The target is basic blue protein: MARQAQGGCSASQATTVAATLLVLLFLRFHSTEATSTFTVGDTSGWTYNIQSWTNGKQFKAGDTLIFNYDASIHNVAVVDGNNYQSCRASPTSKSFSSGKDQIKLSKGRNYFICSIPGHCEAGLKLAVDAS

The starting binder is this nanobody, numbered sequentially along its chain: DVQLVESGGGLVQAGGSLRLSCAASGFTFSSYLMYWGRQAPGKGREWVSFISTNPGITAYASSVKGRFTISRDNAKNTLYLQMNNLKPEDTALYYCAKAASPVGGRPASWGQGTQVTVSS

Modelled complex:
């Protein structure tokens, strides 16, 4: 006499579905917190007349900007809004000269210039608003 | 050896014009970003203008923008500064300079200068 097997393991299926849902919820939750990395100027890098590169981009606090350039001819200075407008780095400005700088955005306005004489005036300057 | 020889300075009345020239030798002129700078009596040297090896990239100090025009003739190894609507505050010794490296950088090698005097 063949014995009728019990119906499928409802508790095992419910546990698997719950674990799967928790993993999917976890992944969705973590994916919305990811930060982004942007290469300033894309393939052209940190160069003259760079300001329009931000068009169509959205930046968040904690995102990273990568500045690629020939370190023998450019630098990157982090400045305030007044120094950005006047194209002057102060002695206290944080300055980078590696040729491939990775700089994390602070919430609010972030200002960058090249402090080599004339370069900022030639449009080697960037203002980024990070939300 | 690098030689930069400025000429074209002189005495001119306010509102007048001068054209400065800088004859370059001893380096590959066409490969260097070039500067004009100036030093007024009792003051430090300040940059005035630069031009890259691509003549589409130029910059000017705010005090001269719209009045001065930098240009270069690579076939003649010559840098120029056309100065229009001159003012007494433009009175200075004017220098040209080549950048520190073949690809650019800070002004590093300076000429002896040419005097520009603007009288009111």

Binding has not been measured; every structure and outcome here is a computed prediction.

Q: Round 1. True or false: V103I with G105L makes the nanobody a weaker predicted binder of the target.

A: True, it is predicted to become far weaker. In the binder's CDR3, V103 rests against target I73, while G105 only grazes target S72, I73 and I116. The variant has no reliable placement on the target, so its contacts are unknown. Both changes add bulk and may crowd the loop, but this round cannot separate their effects. The starting sequence remains the working design.

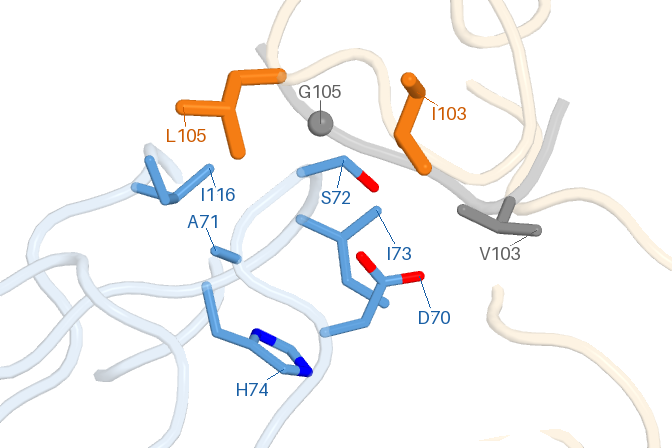
Binder changes V103I and G105L are shown with old side chains in gray, new ones in orange, and target residues including S72, I73 and I116 in blue. Here and below, any dashes link polar atoms that lie close in one sampled model; the text follows the consensus of the predictions, so the two can differ.

Q: Round 2. Can Y35R with T58R be regarded as beneficial for modelled engagement of the target?

A: No, the pair is predicted to be detrimental. Binder Y35, in CDR1, lies against target P117 and hydrogen-bonds to its backbone, whereas binder T58, in CDR2, hardly meets target A122. The new complex is too uncertain to interpret. A flexible, charged arginine may be a poor substitute for a ring lying against proline, though T58R could also contribute. Neither change is kept.

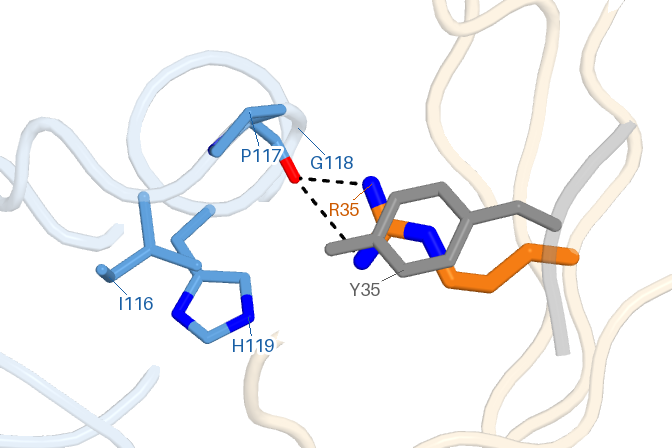
Binder change Y35R is shown with target I116, P117, G118 and H119.

Q: Round 3. Is F50Y with A59G expected to be affinity-enhancing or affinity-reducing?

A: It is expected to reduce affinity sharply. In the binder's CDR2, F50 contacts target Y48, G118, H119 and A122, and A59 contacts target G118, E121 and A122. No dependable binding arrangement emerges for the variant. Tyrosine adds a hydroxyl that may be costly to bury, while glycine removes a methyl group and loosens the backbone. Either could matter, and both are dropped.

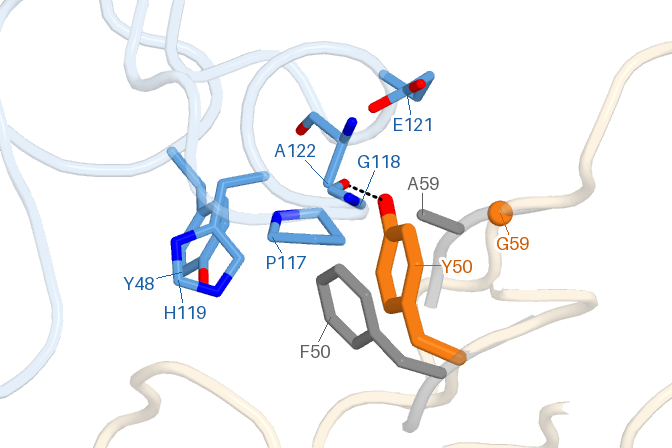
Binder changes F50Y and A59G are shown with target Y48, G118, H119, E121 and A122.

Q: Round 4. Relative to the working design, is the F50V variant predicted to be a tighter or a looser binder?

A: Much looser, according to the prediction. The change removes the CDR2 ring that meets target Y48, G118, H119 and A122, and the binder can no longer be positioned with confidence. Valine is hydrophobic too, but it is short and branches next to the backbone, so it may not reach this surface. The working design keeps F50.

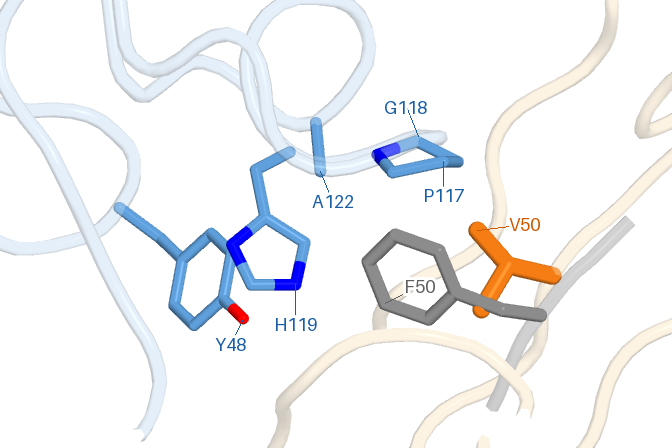
Binder change F50V is shown with target Y48, G118, H119 and A122.

Q: Round 5. Does Y35I with F50W confer improved recognition of the target in the model?

A: No, predicted recognition worsens greatly. Isoleucine at binder position 35 lacks the hydroxyl to bond with the backbone of target P117. Tryptophan at binder position 50 may be too large for the space beside target G118 and H119. Both explanations are inferences, since the changes come together and the variant yields no trustworthy contacts. The working design is unchanged.

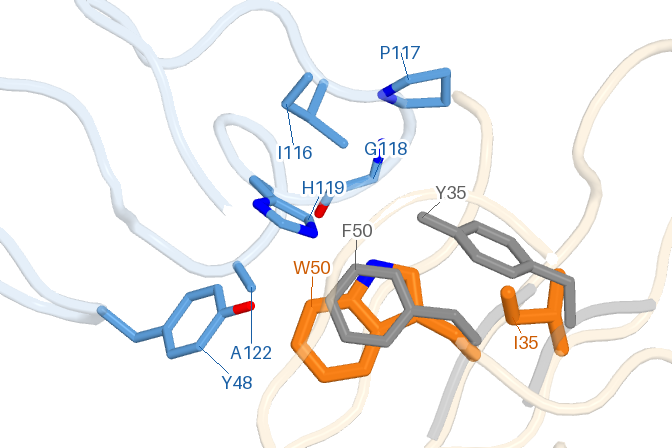
Binder changes Y35I and F50W are shown with target Y48, P117, G118 and H119.

Q: Round 6. Is the variant carrying P55G and I57M predicted to be the better binder here?

A: Yes, it is predicted to be better. Both changes lie in the binder's CDR2. Position 55 makes no consistent target contact as proline or glycine, and M57 leans on target Y48 just as I57 does. Elsewhere, binder P107 gains a contact with target P117. Flexible methionine may fit the tyrosine ring more comfortably, or glycine may let the loop relax, but the contacts do not settle which. Both changes enter the working design.

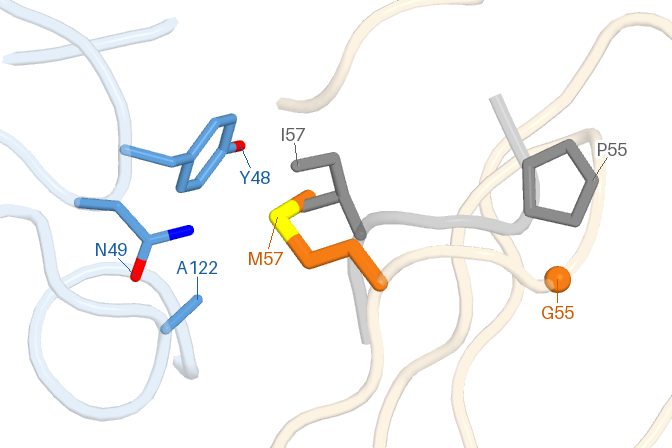
Binder changes P55G and I57M are shown with target Y48, N49 and A122.

Q: Round 7. True or false: G105L on its own weakens predicted binding to the target.

A: True, predicted binding becomes far weaker. Binder G105 brushes target I73, I116 and H119, and with leucine there the model finds no convincing fit. This part of CDR3 may need glycine's small size or backbone freedom to lie near the target. G105L could therefore account for round 1, leaving the effect of V103I unknown. G105 stays.

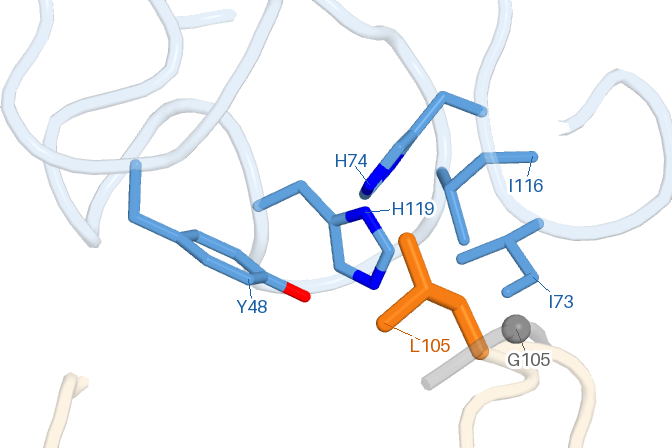
Binder change G105L is overlaid on the earlier design's pose, with target I73, I116 and H119.

Q: Round 8. Can Y35V with R106V be regarded as beneficial for predicted engagement of the target?

A: No, it is predicted to be highly detrimental. Binder Y35 supplies its ring and hydrogen bond to target P117, while binder R106, in CDR3, lies along target I116 and P117. Where the two valines would sit is unresolved. Both shorten side chains facing the same target loop, so this round alone cannot assign the loss to either. Neither is carried forward.

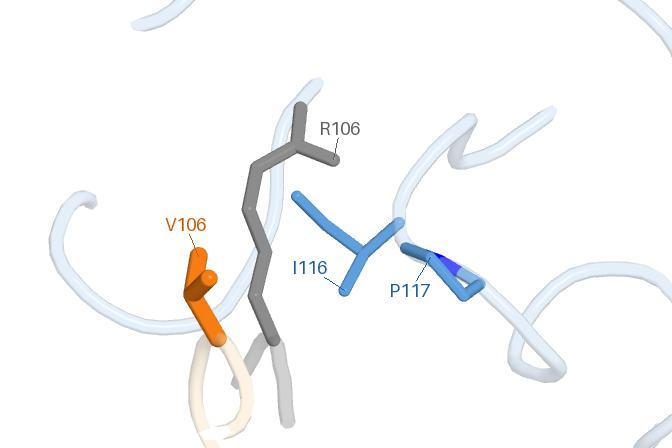
Binder change R106V is overlaid on the earlier design's pose, with target I116 and P117.

Q: Round 9. Is Y35V with M57F expected to enhance or reduce affinity?

A: It is expected to reduce affinity greatly. Valine again cannot reproduce the hydrogen bond from binder Y35 to target P117. Phenylalanine puts a rigid ring where binder M57 meets target Y48, but the predicted complex is too uncertain to show whether it fits. The recurring losses cast suspicion on replacing Y35, without clearing M57F. The working design retains Y35 and M57.

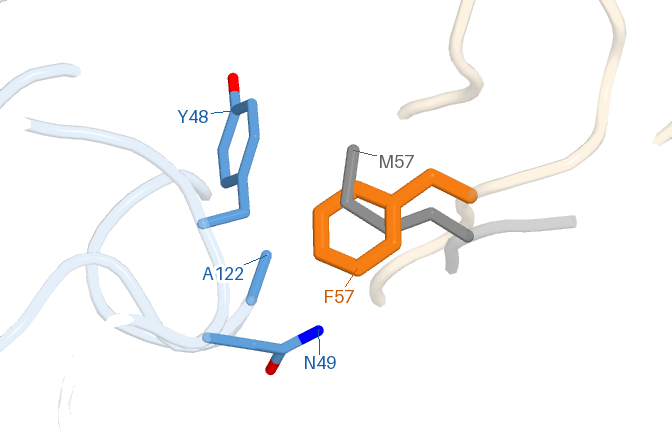
Binder change M57F is shown with target Y48, N49 and A122.

Q: Round 10. Compared with the working design, is the G104F variant modelled as a tighter or a looser binder?

A: It is modelled as far looser. Binder G104, in CDR3, only skims target I73, yet phenylalanine there leaves no well-defined complex. The ring may collide with the target, or the loop may need a bend that glycine adopts easily. A residue with little direct contact is not necessarily free to vary. G104 is retained.

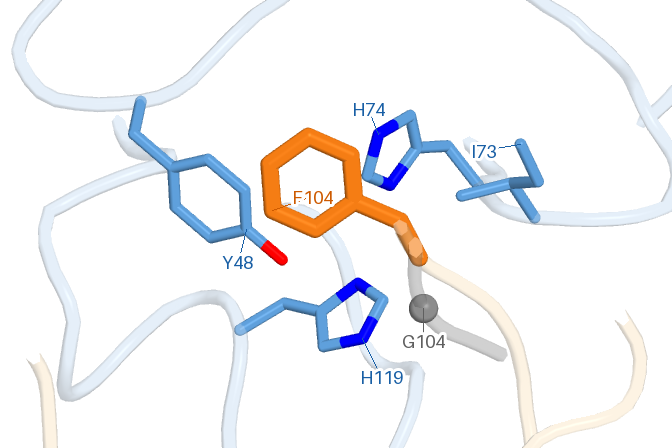
Binder change G104F is shown with target Y48, I73, H74 and H119.

Q: Round 11. Does A59M improve predicted recognition of the target?

A: No, recognition is predicted to worsen severely. In the working design, binder A59 sets its methyl group against target E121 and A122. The methionine variant cannot be placed reliably. Alanine probably already fills the available room, so a longer side chain would push the surfaces apart. The change is discarded.

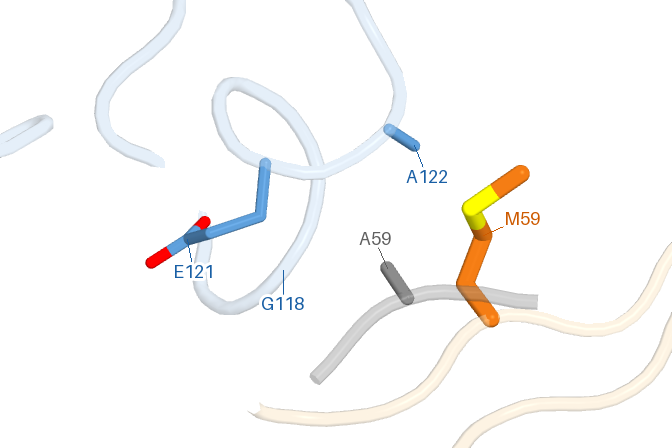
Binder change A59M is shown with target G118, E121 and A122.

Q: Round 12. Is the F50L variant predicted to be the better binder here?

A: Yes, it is predicted to bind better. Binder F50 at this stage contacts target G118, H119 and A122, whereas L50 contacts only G118, so the contacts alone do not explain the gain. Leucine reaches farther than valine and is less bulky than the aromatic residues, which may let it settle against a glycine, where the target's backbone is exposed. F50L joins the working design.

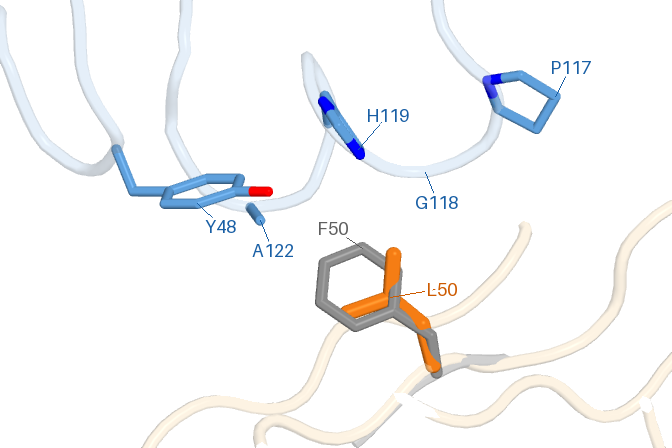
Binder change F50L is shown with target Y48, G118, H119 and A122.

Q: Round 13. True or false: Y35V with G104V is expected to make the nanobody a weaker binder.

A: True, it is expected to be much weaker. The binder loses the tyrosine that bonds to target P117 and the glycine that passes close to target I73, and no credible bound arrangement results. Earlier rounds suggest that both positions are sensitive, so either change might be enough. Both are set aside.

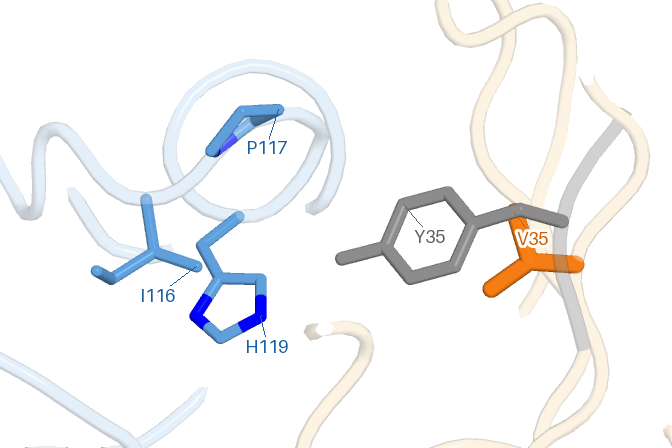
Binder change Y35V is shown with target I116, P117 and H119.

Q: Round 14. Can T53S with R106V be regarded as beneficial for modelled engagement of the target?

A: Yes, the pair is predicted to be beneficial. Binder position 53, in CDR2, has no persistent target contact before or after. Binder R106 by now rests only on target I116, and V106 keeps that contact, while the backbone of binder G105 gains a hydrogen bond to target H119. Compact, nonpolar valine may suit the isoleucine and help CDR3 settle, although T53S could share the credit. Both changes are adopted. The result also points to Y35V as the likelier problem in round 8, though the surrounding sequence differs.

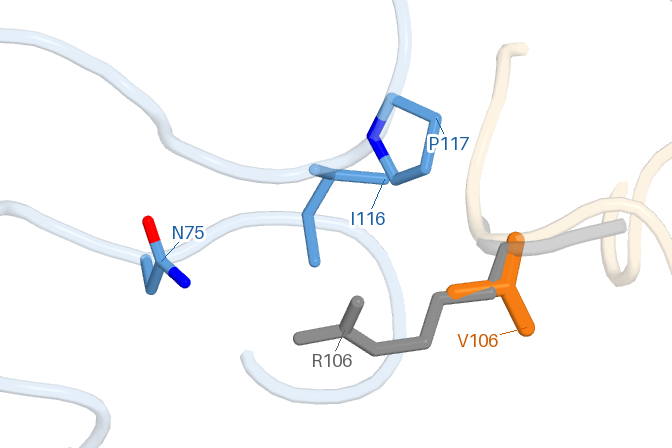
Binder change R106V is shown with target N75, I116 and P117.

Q: Round 15. Is Y35W with G104S expected to be affinity-enhancing or affinity-reducing?

A: It is expected to be strongly reducing. Binder Y35 still bonds to target P117, and binder G104 lightly touches target Y48, I73 and H119. The variant's contacts cannot be established. Tryptophan is aromatic but larger and lacks tyrosine's hydroxyl, while even serine may constrain a glycine turn. Their effects cannot be separated, and neither is kept.

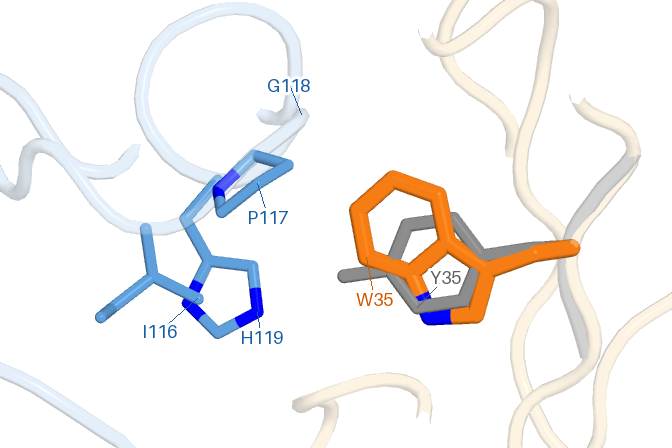
Binder change Y35W is overlaid on the earlier design's pose, with target I116, P117, G118 and H119.

The best design overall comes from round 14, carries F50L, T53S, P55G, I57M and R106V, and is predicted to bind far better than the start. Its sequence is: DVQLVESGGGLVQAGGSLRLSCAASGFTFSSYLMYWGRQAPGKGREWVSLISSNGGMTAYASSVKGRFTISRDNAKNTLYLQMNNLKPEDTALYYCAKAASPVGGVPASWGQGTQVTVSS

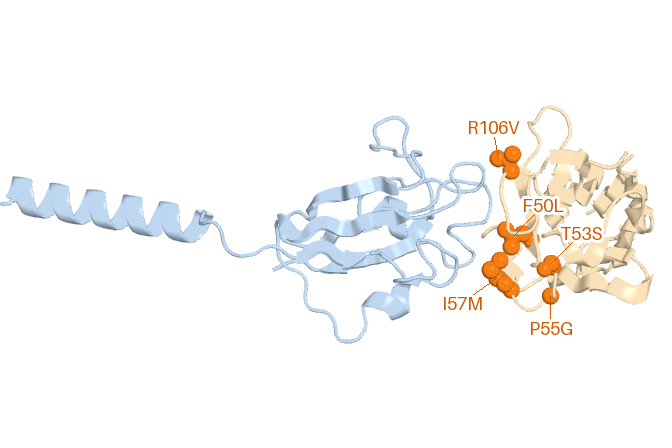
The whole final complex is shown with the target in pale blue, the binder in pale orange, and side chains that differ from the start as orange spheres.

The predictions favor a binder that meets this target's loops with closely fitted, mostly nonpolar side chains and hydrogen bonds involving the backbone. In the confidently modelled final complex, binder Y35 contacts target P117 and bonds to its backbone, while binder framework residue W47 covers target P117, G118 and E121. Tyrosine looks the safest choice at binder position 35, since every variant replacing it fares worse, although none replaces it alone.

In CDR2, the predictions favor a medium-sized leucine at 50 against target G118 and a small alanine at 59 against target E121 and A122. Flexible M57, introduced together with G55, meets target Y48 and A122. In CDR3, they favor compact residues: binder S101 and V103 against target I73, and binder V106 against target I116. The backbones of binder V103 and G105 hydrogen-bond to target Y48 and H119, respectively.

The predictions argue for keeping glycine at binder positions 104 and 105, and against replacing Y35, shortening position 50 to valine, or adding bulk at 59.